# Side-chain requirements for a nanobody against a YdeI/OmpD-associated protein

The target is a YdeI/OmpD-associated family protein from *Elizabethkingia*, or possibly one domain of it. The site is largely helical and combines hydrophobic side chains with several glutamates.

Target sequence: MHVILYEDHSPYEIPEELKLCLLEEPYVYDIFEAYTDGKKKTITKWIYSAKSEQTKAERIAKVISDIVDKNPRY

Starting nanobody: QVQLVESGGGLVQAGDSLRVSCAGSGFTGLPISMGWFRQAPGKEREFVASILLYRNKKYADSVRGRFTISRDNAESMMYLQMNSLKPEDTAVYYCAAKEIVGGSSGYLEIKYYWGQGTQVTVSS

Predicted starting complex, target first:
Amino acid sequence: MHVILYEDHSPYEIPEELKLCLLEEPYVYDIFEAYTDGKKKTITKWIYSAKSEQTKAERIAKVISDIVDKNPRY
Amino acid sequence: QVQLVESGGGLVQAGDSLRVSCAGSGFTGLPISMGWFRQAPGKEREFVASILLYRNKKYADSVRGRFTISRDNAESMMYLQMNSLKPEDTAVYYCAAKEIVGGSSGYLEIKYYWGQGTQVTVSS
Repeated sequence: MHVILYEDHSPYEIPEELKLCLLEEPYVYDIFEAYTDGKKKTITKWIYSAKSEQTKAERIAKVISDIVDKNPRY
Repeated sequence: QVQLVESGGGLVQAGDSLRVSCAGSGFTGLPISMGWFRQAPGKEREFVASILLYRNKKYADSVRGRFTISRDNAESMMYLQMNSLKPEDTAVYYCAAKEIVGGSSGYLEIKYYWGQGTQVTVSS
């Protein structure tokens, strides 16, 4: 049996708050923007599923630090 | 109303350590970065250190390896541990913060805040 899976092809739109945080490190913002729309949607959903502002801030910080760790500047 | 209040300045001798603190209050949004600047007499205010979202730290070259910035996640406190102090570190040290807030129409804004400063004097 062949099953056709629908992918969400809607354009990703970055929340302004997340964009402002990523832009504190402009090369981090560029790397995030180069991710696939699916990856960006998944990360954004995880950040904003936080139940508190502190947890949301920690998740944003984790995304930034993971990008920095994988893309070190000398 | 956001307020930043520095404390912990003083007179020390070269080679000593000193810890300055910044107590923040009144944030209604996300304080995405906090940092320290300093100004010596007759000079422009210069960057010392900053911390982004509790993790990502930056330092001016003149203090790297000697100063450590930290931020308490729960209490809106920020610290600058200053080791191996030199006479050229003499300055008024200012706490600063950058906050993302919702504007009156629901659009986001960036607000910038400064403390009043704390004097650090390093004698030889």

All structures and binding effects described here come from computation, not experiment. Numbering is sequential along each chain and follows no antibody scheme. Each candidate mutates the running best, initially the starting nanobody, and is compared with it.

## Ser33Ala + Asn56Ser + Leu108Ile

In CDR3, Leu108 lies against target Glu16, Glu17 and Leu20. Ser33 in CDR1 grazes target Glu24, and Asn56 in CDR2 grazes target Ile64, Ser65 and Val68. The combination is predicted to be harmful and yields no reliable pose. Isoleucine branches closer to the backbone than leucine and may fit poorly, but the three effects cannot be separated.

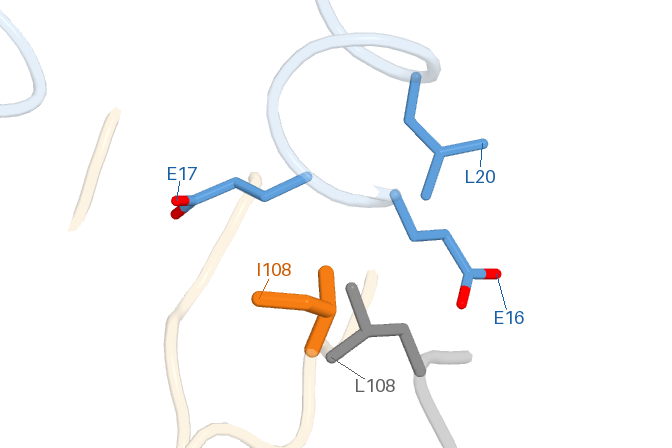
Leu108Ile beside target Glu16, Glu17 and Leu20, with the old side chain gray, the new one orange and target residues blue, as in all close-ups. Only one of the repeated predictions is pictured each time, with dashes for its possible hydrogen bonds; the discussion ignores those that don't recur across predictions.

## Leu30Ile + Arg55His

Leu30 in CDR1 rests on target Glu17, and Arg55 in CDR2 on target Ala61. These mutations are predicted to be harmful, leaving the binding geometry uncertain. Both reduce side-chain reach, which may matter, though no dependable contacts are available to show it.

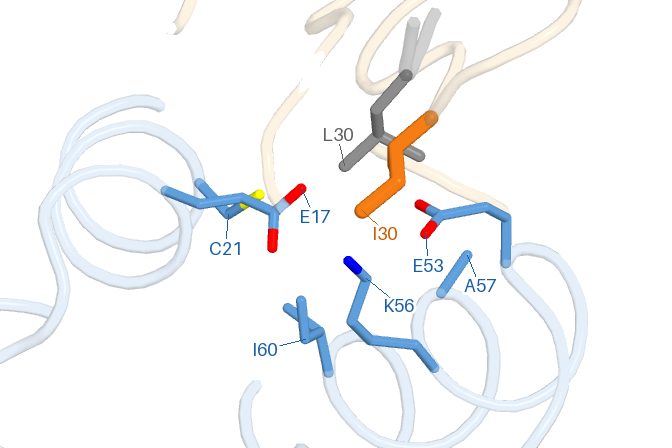
Leu30Ile with target Glu17, Cys21 and Ala57.

## Leu52Ala + Ile100Leu + Leu108His

Leu52 in CDR2 contacts target Glu24 and Ile64, while Ile100 and Leu108 in CDR3 share target Leu20. The change is predicted to be very harmful, and no convincing complex emerges. Truncating one leucine and making another polar plausibly removes hydrophobic packing on both sides of the site.

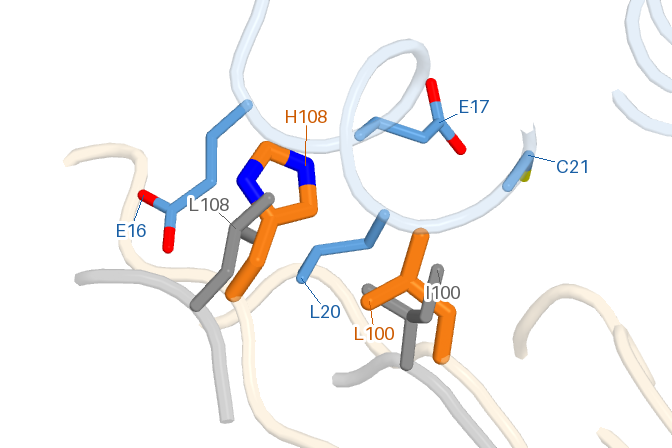
Leu108His and Ile100Leu near target Glu16, Glu17, Leu20 and Cys21.

## Ser33Thr + Leu52Thr

Ser33 makes only marginal contact with target Glu24, whereas Leu52 sits against both that residue and target Ile64. Introducing the threonines is predicted to be strongly harmful. The pose is unreliable, but threonine may be too short to replace the packing of Leu52.

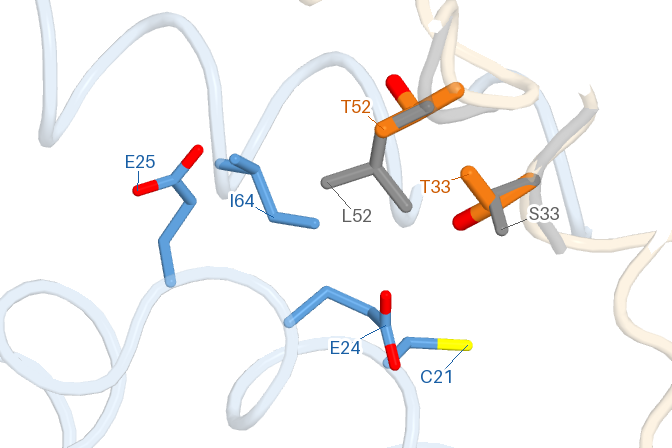
Leu52Thr and Ser33Thr, overlaid on the earlier pose, near target Glu24 and Ile64.

## Leu53Asp + Ile110Leu

Leu53 in CDR2 occupies a hydrophobic patch formed by target Cys21, Ile60 and Ala61, and Ile110 in CDR3 touches target Leu20. The pair is predicted to be severely harmful, with no trustworthy pose. Aspartate is the likelier cause, since burying a carboxylate against nonpolar groups strips away its water without compensation.

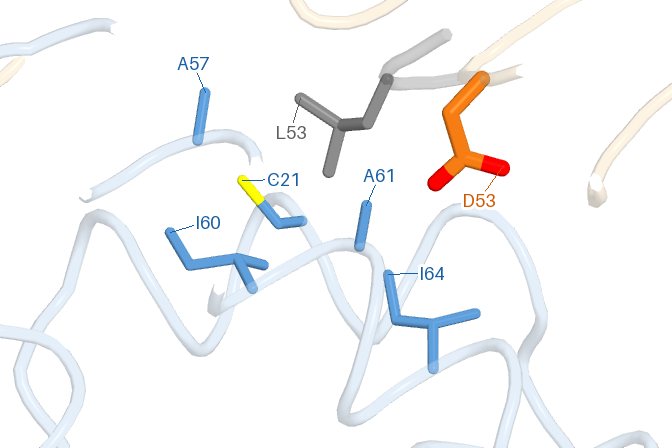
Leu53Asp, superimposed on the earlier pose, with target Cys21, Ile60 and Ala61.

## Ser33Ala + Leu53Phe

This candidate removes the Ser33 hydroxyl near target Glu24 and enlarges Leu53, which meets target Cys21, Ile60 and Ala61. It is predicted to be harmful, and the nanobody cannot be placed with confidence. Phenylalanine preserves hydrophobicity, so its shape or the missing hydroxyl may be responsible.

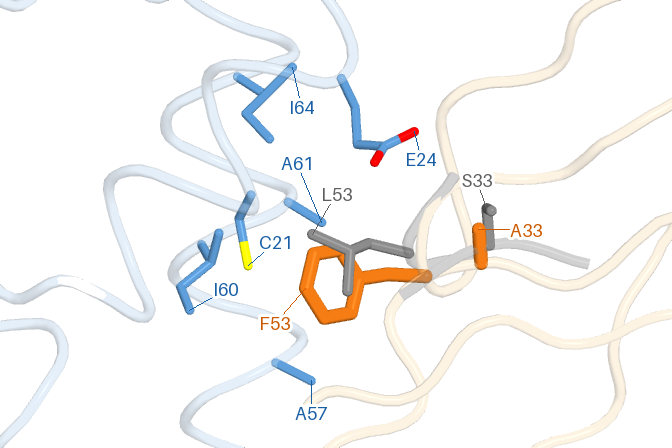
Leu53Phe and Ser33Ala with target Cys21, Glu24, Ile60 and Ala61.

## Pro31Ile + Ile32Leu

Within CDR1, Pro31 has no persistent target contact, and Ile32 lies against target Cys21 and Glu24. Together the mutations are predicted to be helpful, and the candidate becomes the running best.

Ile31 stays clear of the target and Leu32 keeps the same partners. Elsewhere, Arg55 now touches and hydrogen-bonds to target Ser65, and the Leu108 backbone hydrogen-bonds to target Glu16. Lys98 in CDR3 loses its packing against target Glu24 but retains their salt bridge. Removing proline's backbone constraint or reshaping residue 32 may let the loops seat better.

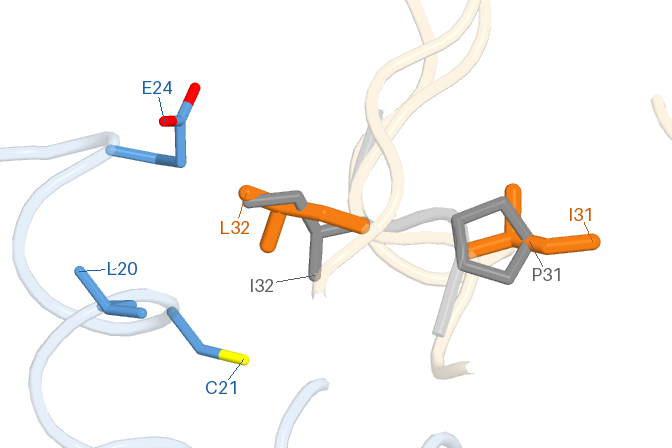
Ile32Leu and Pro31Ile with target Leu20, Cys21 and Glu24.

## Leu32Trp + Leu52Ile + Tyr107Trp

Leu32 contacts target Cys21 and Glu24, Leu52 also borders target Glu24, and Tyr107 in CDR3 rests on target Glu16. This set is predicted to be very harmful and gives no credible pose. Tryptophan could crowd the space at position 32, although either accompanying mutation may contribute.

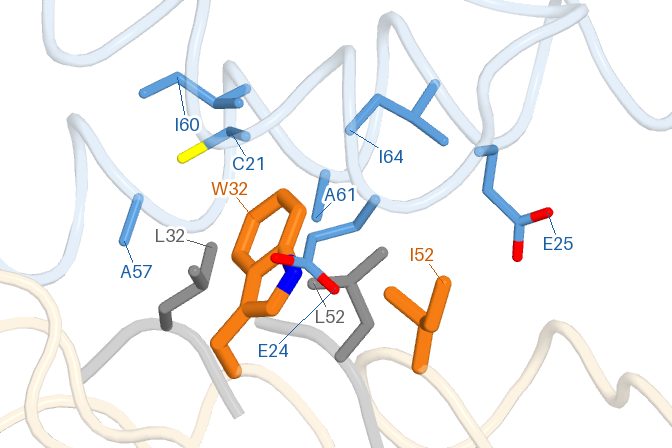
Leu32Trp and Leu52Ile near target Cys21, Glu24 and Ile64.

## Leu53Phe + Arg55Ser + Asn56Arg

In CDR2, Leu53 covers the hydrophobic patch, Arg55 contacts target Ala61 and hydrogen-bonds to target Ser65, and Asn56 brushes target Ala61, Ile64 and Ser65. The net effect is predicted to be harmful.

Phe53 extends to target Ile64, Arg56 forms a salt bridge with target Glu25, and Tyr54 gains target Ala61 and Ile64. However, Ser55 makes no lasting contact, and Leu30 leaves target Glu17. These losses, or a poorer fit of the aromatic ring, may outweigh the gains.

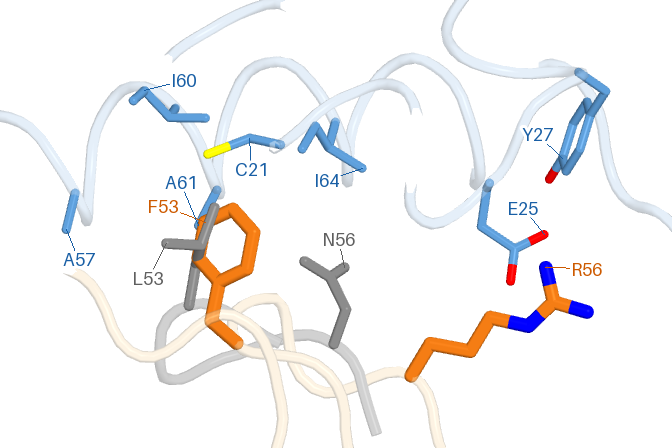
Leu53Phe and Asn56Arg with target Cys21, Glu25, Ile60, Ala61 and Ile64.

## Leu53Met + Arg55Glu

Leu53 and Arg55 both contact target Ala61, with the leucine also reaching target Cys21 and Ile60, and the arginine target Ser65. Replacing them is predicted to be harmful.

The pose shifts: Met53 only skims target Ala61, Glu55 disengages, and Leu52 moves from target Glu24 to Glu25. Tyr54 gains target Ala61, but the Leu108 backbone hydrogen bond disappears. Flexible methionine may anchor the loop less well, and glutamate may be repelled by the acidic surface.

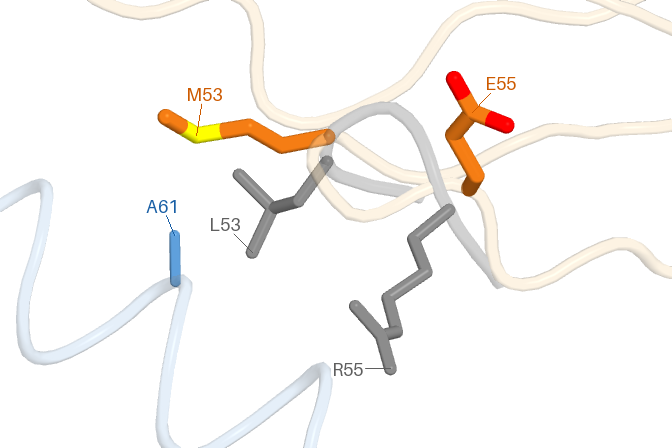
Leu53Met and Arg55Glu near target Ala61, with the old binder overlaid on the new pose.

## Arg55Thr + Asn56Arg + Tyr107Ser

Arg55 engages target Ala61 and Ser65, Asn56 sits loosely beside the same helix, and Tyr107 lies on target Glu16. This combination is predicted to be helpful and is carried forward as the running best.

Arg56 forms a salt bridge with target Glu25, lies along target Ile64 and takes over the hydrogen bond to target Ser65. Leu53 adds target Ala57, while Thr55 and Ser107 make only slight contacts. Arginine seems well placed at 56, but it also appeared in the preceding Leu53Phe candidate, so any benefit probably depends on its neighbors.

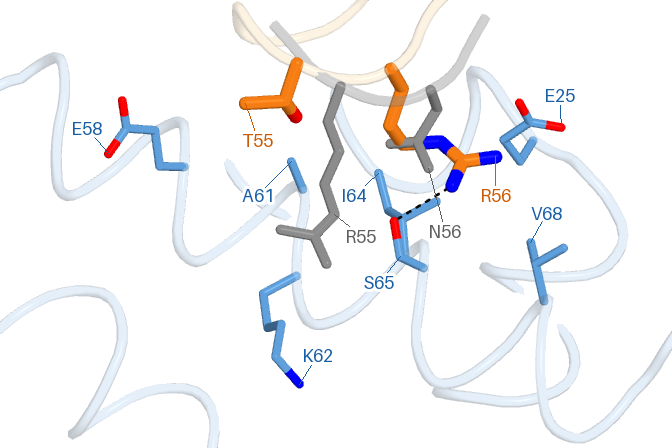
Asn56Arg and Arg55Thr with target Glu25, Ala61, Ile64 and Ser65.

## Ser33Thr + Leu53Gly + Gly103Thr

Leu53 now spans target Cys21, Ala57, Ile60 and Ala61, whereas Ser33 and the CDR3 residue Gly103 have no stable contacts. The candidate is predicted to be highly harmful.

Thr33 hydrogen-bonds to target Glu24 and Thr103 remains uninvolved, but Gly53 scarcely meets the target. Leu32 and Leu52 trade target Glu24 for parts of the vacated patch, and Tyr54 loses target Ala57. The rearrangement apparently cannot replace the missing leucine.

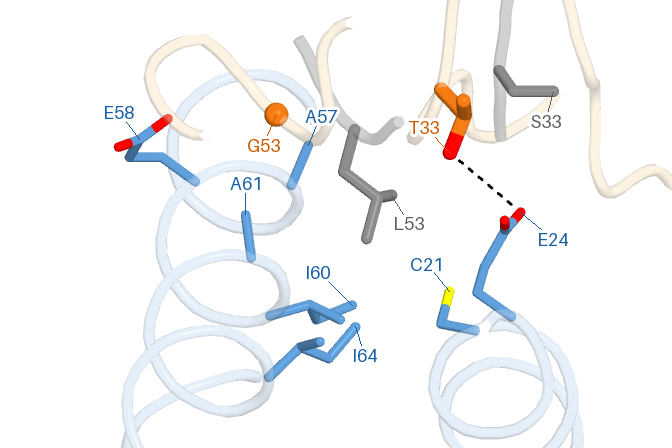
Leu53Gly and Ser33Thr with target Cys21, Glu24, Ala57, Ile60 and Ala61.

## Lys57Ile + Lys98Arg

Lys57 in CDR2 makes no consistent target contact, and Lys98 forms a salt bridge with target Glu24. The two mutations are predicted to be helpful, giving a new running best.

Arg98 preserves the salt bridge and Ile57 stays out of the interface, so the contacts do not explain the gain. Arginine's guanidinium group may pair better with the carboxylate, or isoleucine may steady CDR2.

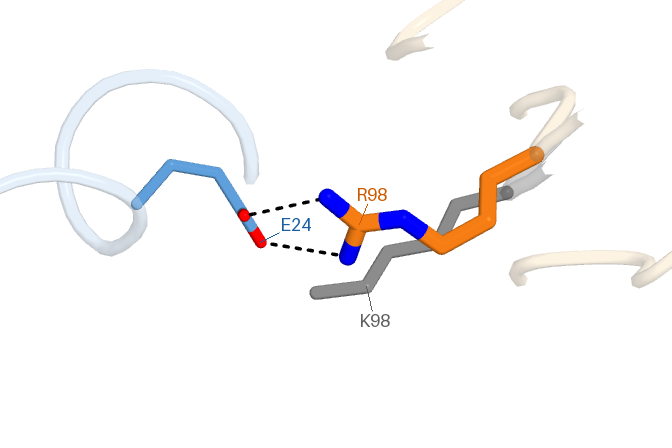
Lys98Arg beside target Glu24.

## Leu52Tyr + Gly106Glu

Leu52 rests against target Glu24, while Gly106 in CDR3 has no regular partner. This pair is predicted to be harmless but brings no clear gain, so the running best is unchanged.

Tyr52 keeps target Glu24, contacts target Cys21 and hydrogen-bonds to its backbone, while Glu106 stays unengaged. Leu30 gains target Lys56, but Leu32 loses target Glu24. The gains and losses may roughly cancel, and position 52 appears to have room for a ring.

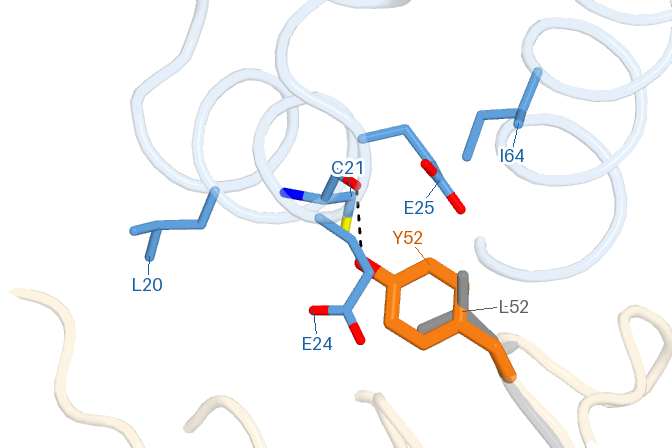
Leu52Tyr with target Cys21, Glu24 and Glu25.

## Leu53Phe + Tyr54Leu

Leu53 fills the hydrophobic patch, and its CDR2 neighbor Tyr54 lies against target Gln54 and Ala57. Changing both is predicted to be strongly harmful.

Phe53 again reaches target Ile64, and Leu54 moves to target Ala61. Arg56 loses its contacts with both residues and its hydrogen bond to target Ser65. The new side chains may be displacing the arginine from this helix.

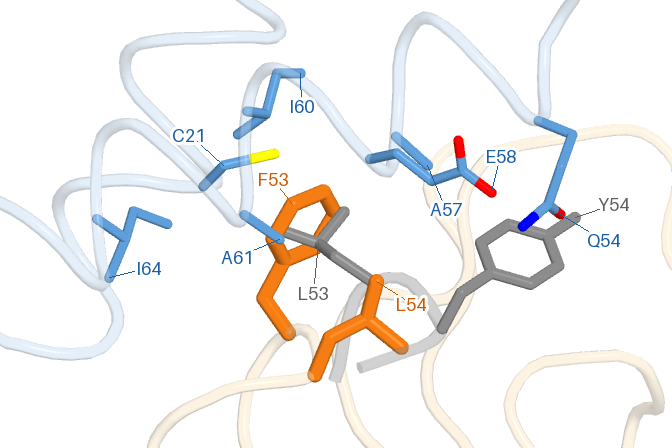
Leu53Phe and Tyr54Leu with target Gln54, Ala57, Ala61 and Ile64.

## Leu30Trp + Lys58Tyr

Leu30 contacts target Glu17 and Ala57, and Lys58 in CDR2 forms a salt bridge with target Glu25. These mutations are predicted to be very harmful.

Trp30 adds a hydrogen bond to target Glu17 and reaches target Cys21, while Tyr58 replaces the salt bridge with a hydrogen bond and packing. Meanwhile, Ile100 loses target Glu17 and Leu20, and Leu32 loses target Glu24. The bulky indole may push its neighbors away, and the lost charge may add to the cost.

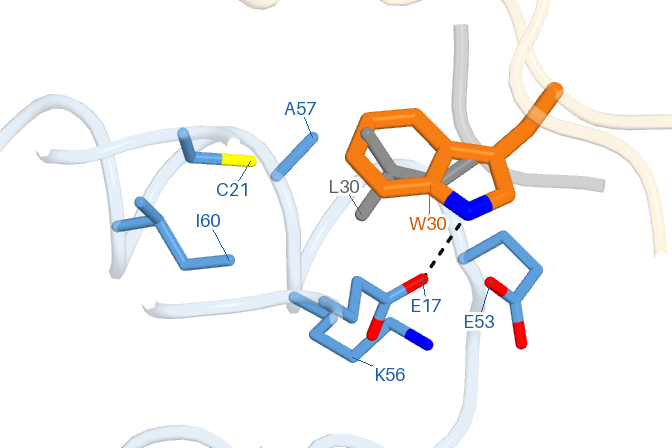
Leu30Trp with target Glu17, Cys21 and Ala57.

## The resulting design

The best design overall carries Pro31Ile + Ile32Leu + Arg55Thr + Asn56Arg + Lys57Ile + Lys98Arg + Tyr107Ser. It is predicted to bind far better than the starting nanobody, with a confidently modeled interface.

Final sequence: QVQLVESGGGLVQAGDSLRVSCAGSGFTGLILSMGWFRQAPGKEREFVASILLYTRIKYADSVRGRFTISRDNAESMMYLQMNSLKPEDTAVYYCAAREIVGGSSGSLEIKYYWGQGTQVTVSS

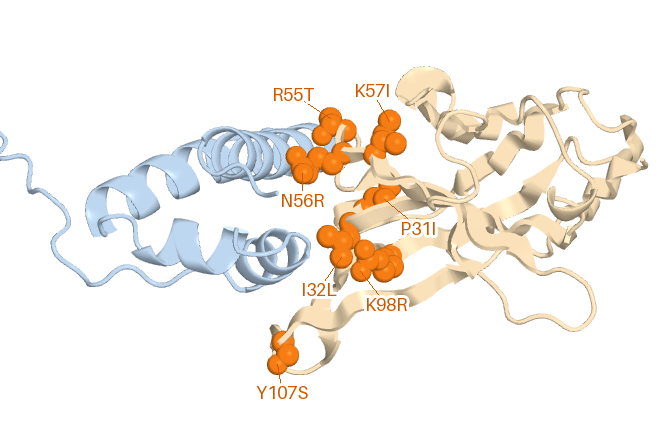
The whole final complex, with the target pale blue, the binder pale orange and side chains that differ from the start as orange spheres.

## What the target wants from a binder

Because the mutations came in groups, preferences at single positions remain inferences. The predictions favor medium-sized aliphatic side chains at the hydrophobic center: Leu53 on target Cys21, Ala57, Ile60 and Ala61, with Leu30 and Leu32 alongside. Ile100 and Leu108 cover the helix bearing target Glu16, Glu17 and Leu20, and Tyr54 contacts target Gln54 and Ala57. Position 52 accepts leucine or tyrosine against target Glu24.

At the acidic edge, the predictions favor positive charge. Arg98 pairs with target Glu24, and Arg56 and Lys58 with target Glu25, while Arg56 also reaches target Ile64 and Ser65. Positions 55 and 107 can be small and polar in this setting.

The changes to avoid, judging by the candidates that contain them, are replacing Leu53, putting short or beta-branched residues at 52, placing tryptophan at 30 or 32, and removing the charge at 58. New contacts alone do not assure better predicted binding, particularly when they come at the expense of neighboring ones.